Designing a helical binder for an adhesin head GIN domain

A glycine has no side chain to grip, and the site considered here is lined with glycine-rich loops. They offer a binder little but exposed backbone, while the neighbouring strands carry charged and polar groups, including several arginines. The problem is to fit both kinds of surface at once. The target is a bacterial protein annotated as a putative auto-transporter adhesin head GIN domain-containing protein, and the binder is a 76-residue miniprotein with two helices. All structures and outcomes described here are computed, not measured.

Target sequence: MSPARVSILSSFLLFAACAHAQEPKDSASASAQQRGGQSIEVADFDEVSVSHGIKAEVKVGPKSVRLEGPAELVSRIQLEVDDGELHTRVDKSAFNKFRGGSVRLYISSPRIEGIHASGGSRVDAEASRTDKFEVEASGGSIVKVRGVDARQVEAEASGGSDVTLSGQATDLDVEVSGGSTLRALDVKGVKTLDAEASGGSRVEADATERISGEASGGSTLQLVSRPSRNEVTSSGGSRILYKD

Starting binder sequence: SDDDEAELDDLMEFMIVGIIEKQAEIIDELAELLKKYPGDKELKRIIVEILDKLWEIKEILNRIREIIFEREERRR

Backbone model:
């Protein structure tokens, strides 16, 4: 019978790290004590999802995942990969509310093609070159992505969230709501923009060949160019502004 | 102490996120009012003014969160 020893081996590796890892860590003991960090082995991923107020830094580079923070909080966080997406998960069976603001999550991967943030989390990320880049922020989250290099970018912000993008893209599709803000004026080379803003939200974006979309519910769409194909509409006290 | 300061900072940010989420719900309800009142220009203008102010408050609340983040970075 093949035992559940594979899971026990993962737990045993953790025990071995505590009990016998002292030999290879003649230097690491002091570093671990100072930082409180823990490296975590995960499957390959190209998207990252952060939740529960955790603050993450995401970089393009060799695969690496590390948690830092108070041990009682770090012990409640699980990192899983499903369909190429790395997720944070927090054990809720303890009935204690989880406030992740003092937790830091350091992630790198050769490919970073999507960033998702929820529950008031913060993500500062690099992106890698891809055909399609996705970013989504909700629940008061703050996301900043630099080095976007994509044909298409899809960006969503809701529930009072803030998204800031920089880099380059050809097509930009944006949807914001619930008092959220999306800033994409530092995304260069944009030829087409489709922007939907509602519920008192704000979008700052531009495109040189085609702009389409809608601002509604007291929202603001702040643009720069006036391409010949300009099909934006506004309703419900919304505004479409052009920055000189 | 540093531990007490960190706990207060974490609690403050947690509460601010909760306020932002509740404001987003209020914003959505006010946006629905704009749809129900298409012909009343003065009421519409006032509701838009409220939405603008709620957005400004959210921006200010996020400035507090940035200050908290910087304090935490100094403690690391």
């Amino acid at each position: 019978m093949s035992p559940a020893r594979v899971s026990i081996l993962s737990s045993f590796l953790l025990f071995a790290a505590c009990a016998h890892a002292q030999e290879p860590k003649d230097s690491a003991s002091a570093s671990a004590q100072q930082r409180g960090g823990q490296s975590i082995e995960v499957a390959d991923f190209d998207e990252v999802s952060v939740s529960h107020g955790i603050k993450a830094e995401v970089k393009v580079g060799p695969k690496s995942v590390r948690l830092e923070g108070p041990a009682e909080l770090v012990s409640r966080i699980q990192l899983e990969v499903d369909d190429g997406e790395l997720h944070t998960r927090v054990d809720k069976s303890a009935f204690n509310k989880f406030r992740g603001g003092s937790v830091r999550l350091y992630i790198s991967s050769p490919r970073i093609e999507g960033i998702h943030a929820s529950g008031g989390s913060r993500v500062d990320a690099e992106a890698s070159r891809t055909d399609k880049f996705e970013v989504e922020a909700s629940g008061g989250s703050i996301v900043k992505v630099r080095g976007v290099d994509a044909r298409q970018v899809e960006a969503e912000a809701s529930g009072g969230s803030d998204v800031t993008l920089s880099g380059q893209a050809t097509d930009l599709d944006v949807e914001v709501s619930g008092g959220s803000t999306l800033r994409a004026l530092d995304v260069k080379g944009v030829k087409t923009l489709d922007a939907e803003a509602s519920g008192g939200s704000r979008v700052e974006a531009d495109a040189t060949e085609r702009i389409s979309g809608e601002a509604s519910g007291g929202s603001t769409l702040q643009l720069v160019s006036r391409p010949s194909r300009n099909e934006v509409t506004s309703s419900g006290g919304s505004r479409i502004l052009y920055k000189d | 102490s540093d531990d007490d300061e960190a706990e207060l900072d974490d609690l403050m940010e947690f509460m601010i996120v909760g306020i932002i989420e509740k404001q987003a719900e209020i914003i959505d309800e006010l946006a629905e009012l704009l749809k129900k009142y298409p012909g009343d220009k003065e009421l519409k203008r006032i509701i838009v003014e409220i939405l603008d102010k709620l957005w400004e408050i959210k921006e200010i609340l996020n400035r507090i969160r940035e200050i908290i983040f910087e304090r935490e970075e100094r403690r690391r």

The binder's first helix lies mostly along the loops, and its second meets many of the strand side chains. Each candidate carries mutations in the binder and is compared with the baseline, the best design up to that point.

The first candidate, Phe14Trp/Trp55Asp, ranks about level with the baseline and is set aside. Trp14 keeps the phenylalanine's contact with target Arg99 and also reaches target Lys97. At binder position 55, tryptophan lies against target Arg202 and hydrogen-bonds to target Thr181, whereas aspartate forms a salt bridge with Arg202. That arginine also switches partners, from binder Asp52 to Glu59, so the changes may amount to an even exchange.

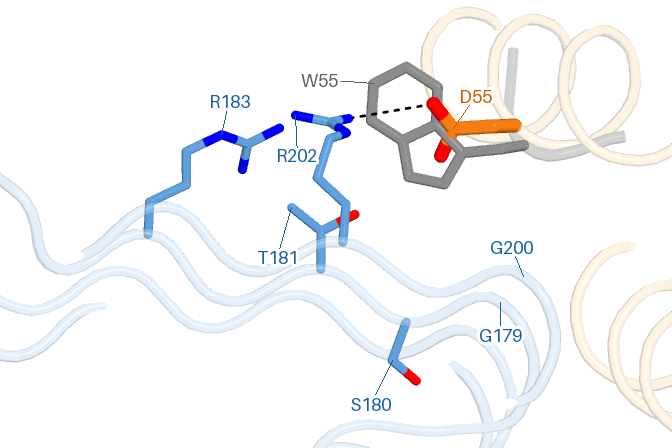
Trp55Asp near target Thr181, Arg183 and Arg202, with the old side chain in gray, the new one in orange and target residues in blue. Each close-up shows one of several predicted models, with close polar atoms joined by dashes; only those that persist from model to model count as bonds in the text.

Glu13Arg/Glu72Asp is predicted to weaken binding. Both original glutamates form salt bridges with target Lys55. Arg13 gains a hydrogen bond to the backbone of target Gly101 but brings a positive charge beside the lysine, and the shorter Asp72 pairs only with target Arg104. Replacing the lysine's acidic partners with a like charge is a plausible cause.

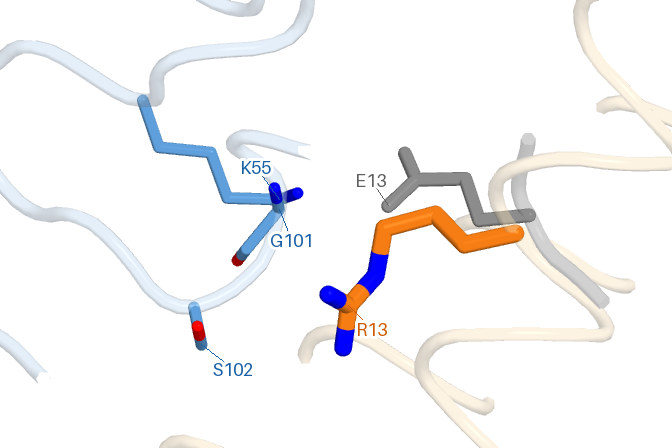
Glu13Arg beside target Lys55, Gly101 and Ser102.

With Leu11Ala/Glu66Arg/Arg76Gly, predicted affinity is essentially unchanged, and the baseline stays. Ala11 gives up most of the leucine's contact with target Arg99, and Arg66 turns a salt bridge with target Arg122 into a meeting of like charges. Gly76 loses a salt bridge to target Glu68 and a hydrogen bond to target Tyr106, though it also removes a positive charge near target Arg104. These contacts apparently matter less than their chemistry suggests.

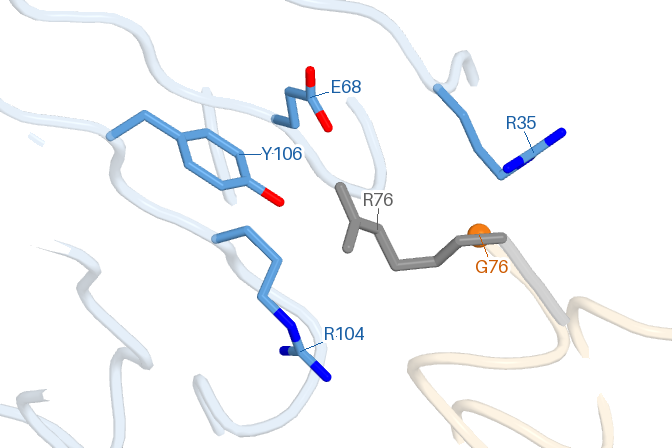
Arg76Gly with target Arg35, Glu68, Arg104 and Tyr106.

Lys58Val/Arg65Trp/Arg76Gln ranks far lower. In the baseline, binder Lys58 pairs with target Asp162 and hydrogen-bonds to target Thr181 and the Gly179 backbone. Binder Arg65 hydrogen-bonds to the backbone of target Gly120 and Gly140, and binder Arg76 reaches target Glu68 and Tyr106. The candidate cannot be placed reliably on the target, so its new contacts are unknown. Losing two long hydrogen-bond donors that face the loops may be responsible.

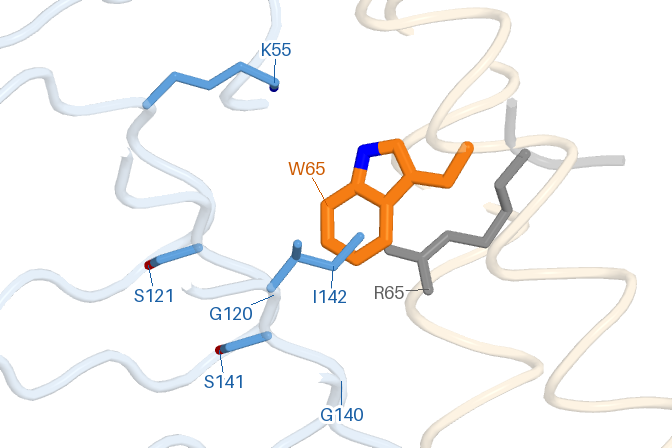
Arg65Trp with target Gly120, Gly140 and Ile142.

Asp28Glu/Lys44Glu is predicted to strengthen binding, and both mutations enter the baseline. Asp28 only grazes the loops, but glutamate, one methylene longer, rests against target Gly178 and hydrogen-bonds to its backbone. Lys44 hardly reaches target Gly237, whereas Glu44 settles against target Gly236 and Gly237. Binder Leu34 gains contact with Gly236 too. A closer fit to the loops probably explains the gain, though the two mutations cannot be credited separately.

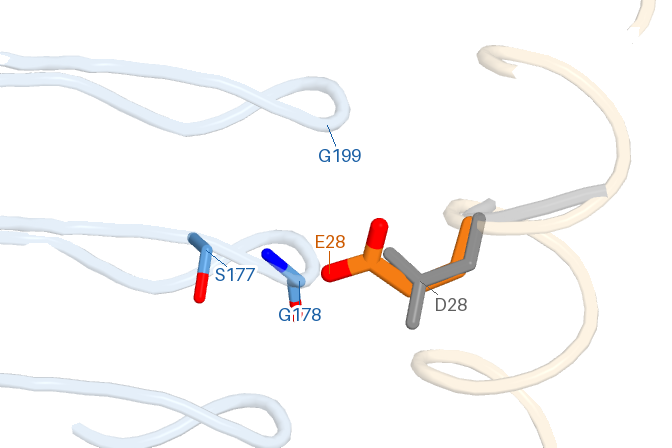
Asp28Glu beside target Ser177, Gly178 and Gly199.

Glu21Gln/Ile27Ser/Glu72Ala is a better predicted binder than that new baseline, and all three mutations are carried forward. Gln21 keeps the glutamate's contact with target Gly139 and adds a backbone hydrogen bond. An amide can donate to a backbone carbonyl, as a charged carboxylate cannot, which may be the advantage. Ser27 gives up most of the isoleucine's contact with target Gly178, Gly179 and Gly199, while binder Leu51 now meets target Gly200. Ala72 loses the salt bridges to target Lys55 and Arg104, suggesting that they are dispensable and that Glu13Arg was the likelier problem earlier.

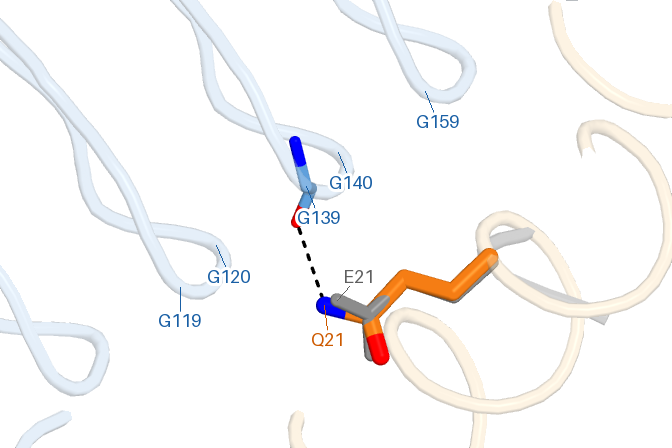
Glu21Gln among target Gly119, Gly120, Gly139, Gly140 and Gly159.

Predicted affinity is lower for Glu25Asp/Glu44Gln/Leu51Arg. Binder position 25 has no lasting contact with the target in either form. Baseline Glu44 hydrogen-bonds to the backbone of target Gly237, but Gln44 loses that bond and only brushes the loop. Arg51 retains the leucine's contact with target Gly200 and bonds to the backbone of target Gly218, yet sits near the like charge of target Arg239. Either the looser loop contact or repulsion could outweigh the new bond.

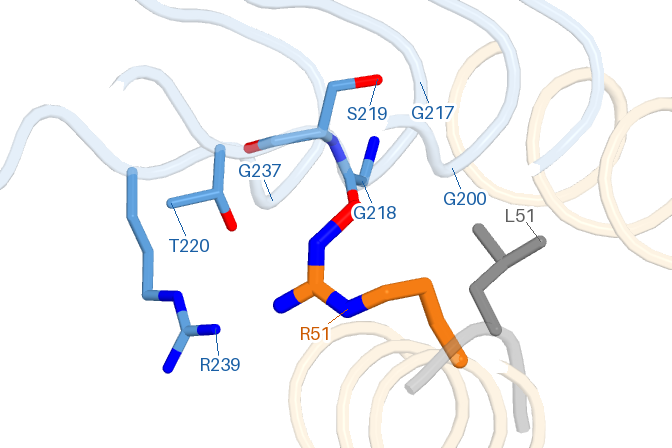
Leu51Arg near target Gly200, Gly218 and Arg239.

Phe14Tyr/Lys58Met is predicted to be harmless, but offers no gain and is not kept. Tyr14 lies against target Arg99 as phenylalanine does. Met58 touches target Gly179 but loses the lysine's salt bridge and hydrogen bonds, and binder Asn62 loses its bond to target Asp162. A new salt bridge between binder Glu66 and target Lys144 may compensate. The charge at binder position 58 thus seems unnecessary, at least with a long, flexible replacement.

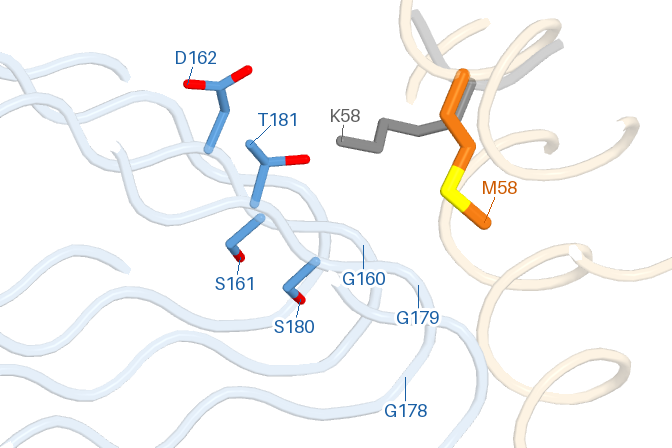
Lys58Met beside target Asp162, Gly179 and Thr181.

Asp10Glu/Leu11Gln leaves predicted binding about the same, so the baseline holds. Glu10 gives up the aspartate's hydrogen bonds to target Ser102 and lies against target Arg99 and Gly101. Gln11, like the earlier alanine, makes only faint contact with Arg99. This end of the first helix appears fairly tolerant.

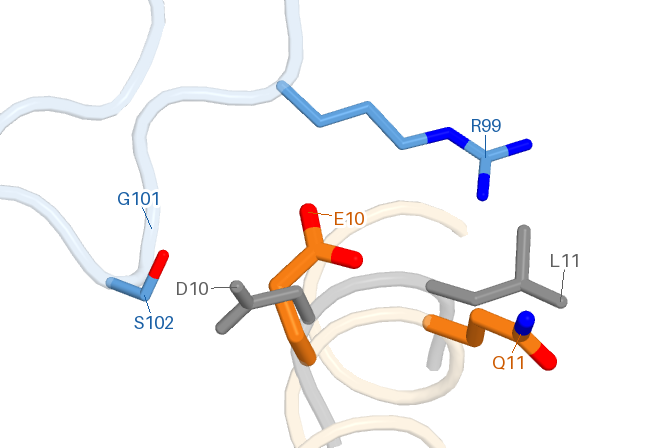
Asp10Glu/Leu11Gln with target Arg99, Gly101 and Ser102.

Ala6Val/Glu66Asp also ranks alongside the baseline without replacing it. Binder position 6 merely skims the target near Ser102 with either side chain, and Asp66 preserves the glutamate's salt bridge to target Arg122. Little changes chemically, which fits the outcome.

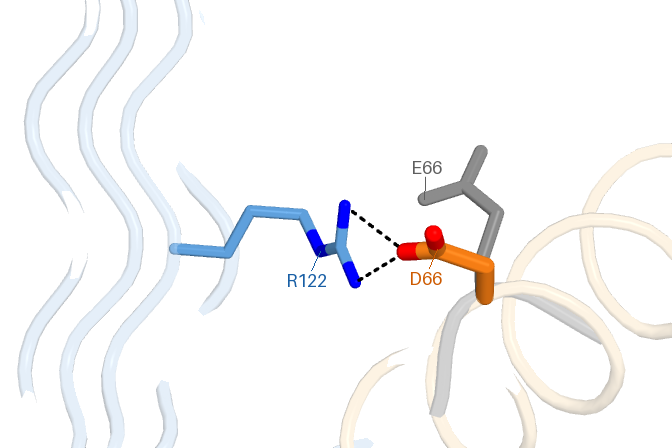
Glu66Asp beside target Arg122.

Leu11Phe/Arg65Tyr is predicted to be harmful. Phe11 loses most of the leucine's contact with target Arg99, but alanine and glutamine did so without apparent cost. Suspicion therefore falls on Tyr65, which still touches target Ile142 but lacks the arginine's hydrogen bonds to target Gly120 and Gly140. A guanidinium group can donate to several backbone carbonyls at once, while tyrosine offers only a hydroxyl on a rigid ring.

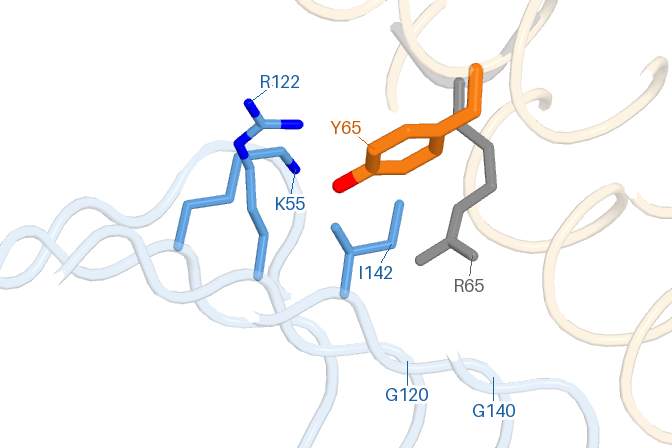
Arg65Tyr near target Gly120, Gly140 and Ile142.

Ile20Lys/Val48Phe/Phe69Thr is a much poorer predicted binder. Lys20 trades the isoleucine's contact with target Gly160 for a backbone hydrogen bond to target Gly140 and a salt bridge with target Asp162. Val48 touches only target Gly237, whereas Phe48 spreads to target Gly218, Ser238 and Arg239, and binder Leu34 and Glu44 lose loop contacts. Thr69 hydrogen-bonds to target Arg122 but gives up the ring that lay against target Lys55, Arg104 and Arg122. The added contacts seem a poor substitute for the original fit.

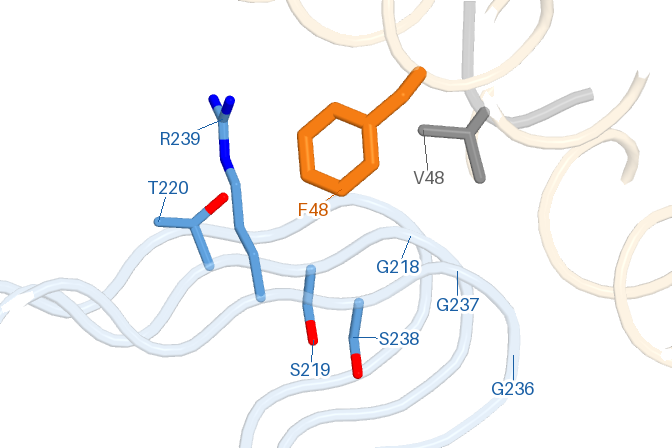
Val48Phe with target Gly218, Gly237, Ser238 and Arg239.

Glu32Ile/Arg76Gly makes no appreciable difference to predicted affinity and is not adopted. Neither residue at binder position 32 engages the target consistently. Gly76 again drops the arginine's bonds to target Glu68 and Tyr106, supporting the inference that the binder's terminal residue contributes little overall.

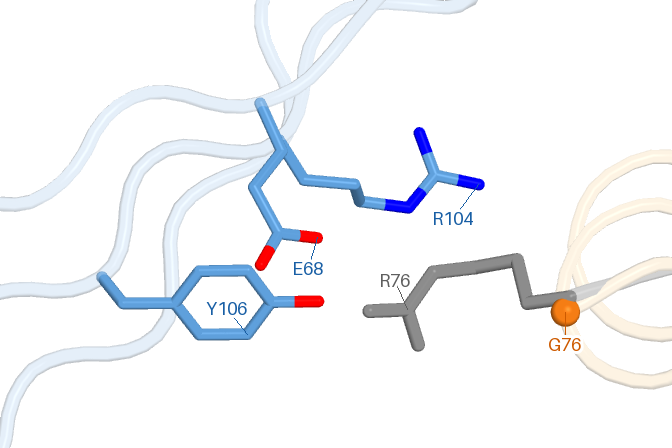
Arg76Gly near target Glu68, Arg104 and Tyr106.

Glu44Ile/Asn62Val/Arg65Asp ranks lower. Ile44 loses the glutamate's hold on the target's Gly237 loop, and Val62 cannot make the asparagine's hydrogen bond to target Asp162. Asp65 forms a salt bridge with target Arg122 in place of the arginine's bonds to target Gly120 and Gly140. The losses cannot be separated, but they suggest that a new ion pair does not make up for broken backbone hydrogen bonds.

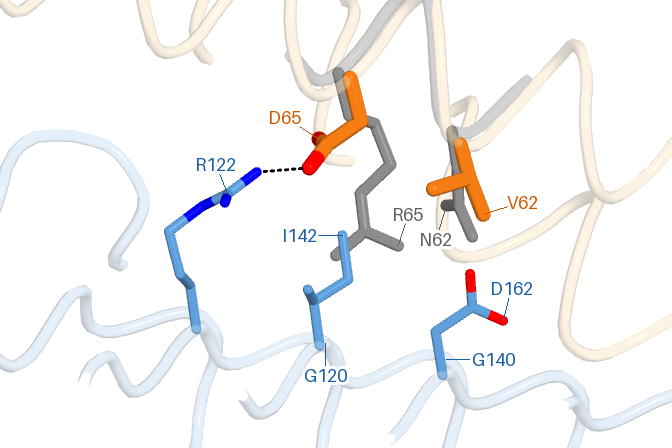
Asn62Val and Arg65Asp with target Gly120, Arg122, Gly140, Ile142 and Asp162.

Val17Gln/Ile20Tyr/Phe69Lys is predicted to weaken binding greatly. Gln17 keeps the valine's contact with target Gly120 and adds a backbone hydrogen bond to target Gly139. Tyr20 meets target Gly140 instead of Gly160. Lys69 pairs with target Asp124, but replaces the aromatic contact with a positive charge near target Arg122 and Lys144. This is another large drop involving both Ile20 and Phe69 of the binder, so either or both may be important.

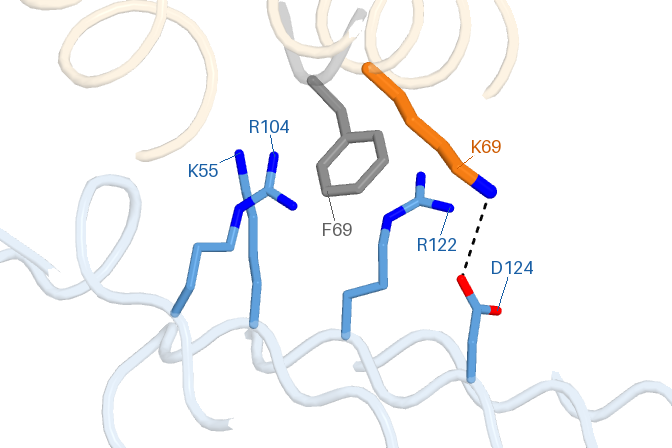
Phe69Lys among target Lys55, Arg104, Arg122 and Asp124.

For Asp10Tyr/Val17Asn, predicted affinity falls. Tyr10 exchanges the aspartate's hydrogen bonds to target Ser102 for one to target Arg104, although losing those bonds was tolerated with glutamate. Asn17 only skirts the loops where valine rested on target Gly120. Binder Glu44 also loses its backbone bond and binder Arg65 its contact with target Ile142, hinting that the ring or the looser fit disturbs the wider interface.

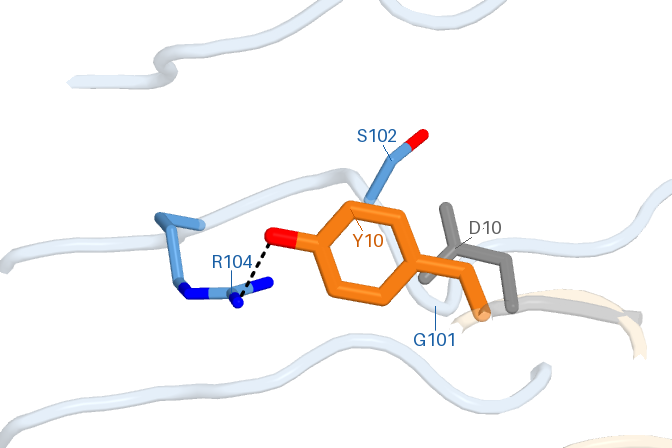
Asp10Tyr near target Gly101, Ser102 and Arg104, with the old binder laid onto the new pose.

Asn62Tyr/Phe69Gln is a poorer predicted binder. Tyr62 lies against target Ile142 and Asp162 and bonds to the backbone of target Gly160, but the asparagine's bond to Asp162 disappears, as does the salt bridge from binder Lys58. Gln69 keeps contact with target Arg122 but not with target Lys55 or Arg104. Since the Asp162 bonds were lost harmlessly in the Lys58Met candidate, the missing phenylalanine is the stronger suspect, though tyrosine's bulk may contribute.

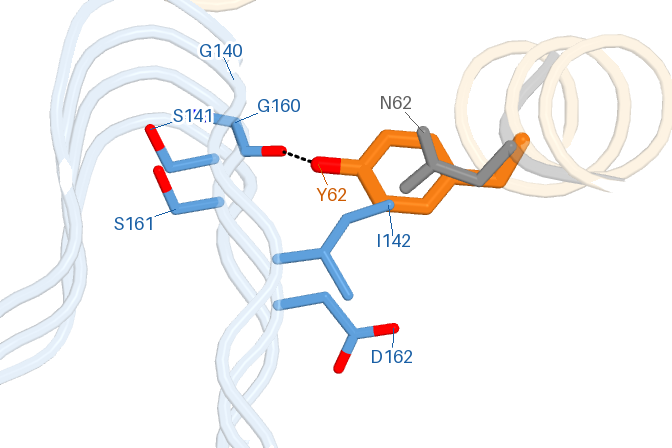
Asn62Tyr beside target Ile142, Gly160 and Asp162.

The best design overall carries Glu21Gln/Ile27Ser/Asp28Glu/Lys44Glu/Glu72Ala. It is a better predicted binder than the starting design, and its interface is modelled with confidence.

Final binder sequence: SDDDEAELDDLMEFMIVGIIQKQAEISEELAELLKKYPGDKELERIIVEILDKLWEIKEILNRIREIIFERAERRR

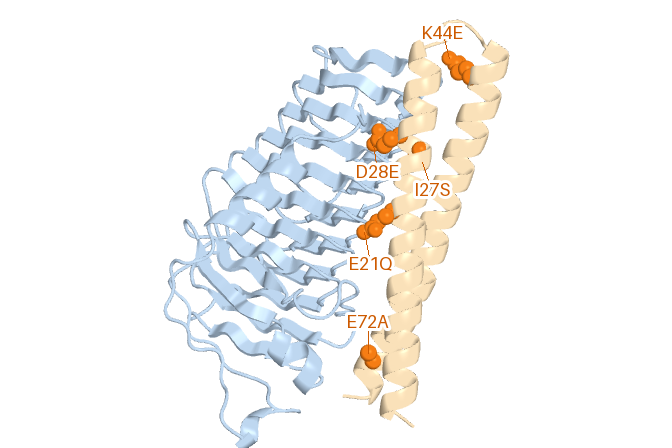
The final complex, with the target in pale blue, the binder in pale orange and the side chains that differ from the start as orange spheres.

Because mutations always came in groups, the lessons about single positions are inferences. Along the target's glycine loops, the predictions favor side chains that can reach and hydrogen-bond to the backbone: binder Gln21 at target Gly139, Glu28 at Gly178, Glu44 at Gly237, and Arg65 at Gly120 and Gly140. Between these, they favor keeping the binder's aliphatic Val17, Ile20, Val48 and Leu51 against the loops. On the strands, they favor binder Phe69, whose flat ring lies against the target's lysine and arginine side chains, an acid at binder position 13 facing target Lys55, and the compact Asn62.

Binder positions 14, 55, 58, 66, 72 and 76 appear more forgiving, and several of their salt bridges can go at no evident predicted cost. The predictions argue against positive charge at binder positions 13, 51 and 69, against bulky or charged replacements at positions 20 and 48, and against giving up Glu44, Arg65 or Phe69, even for a new contact elsewhere.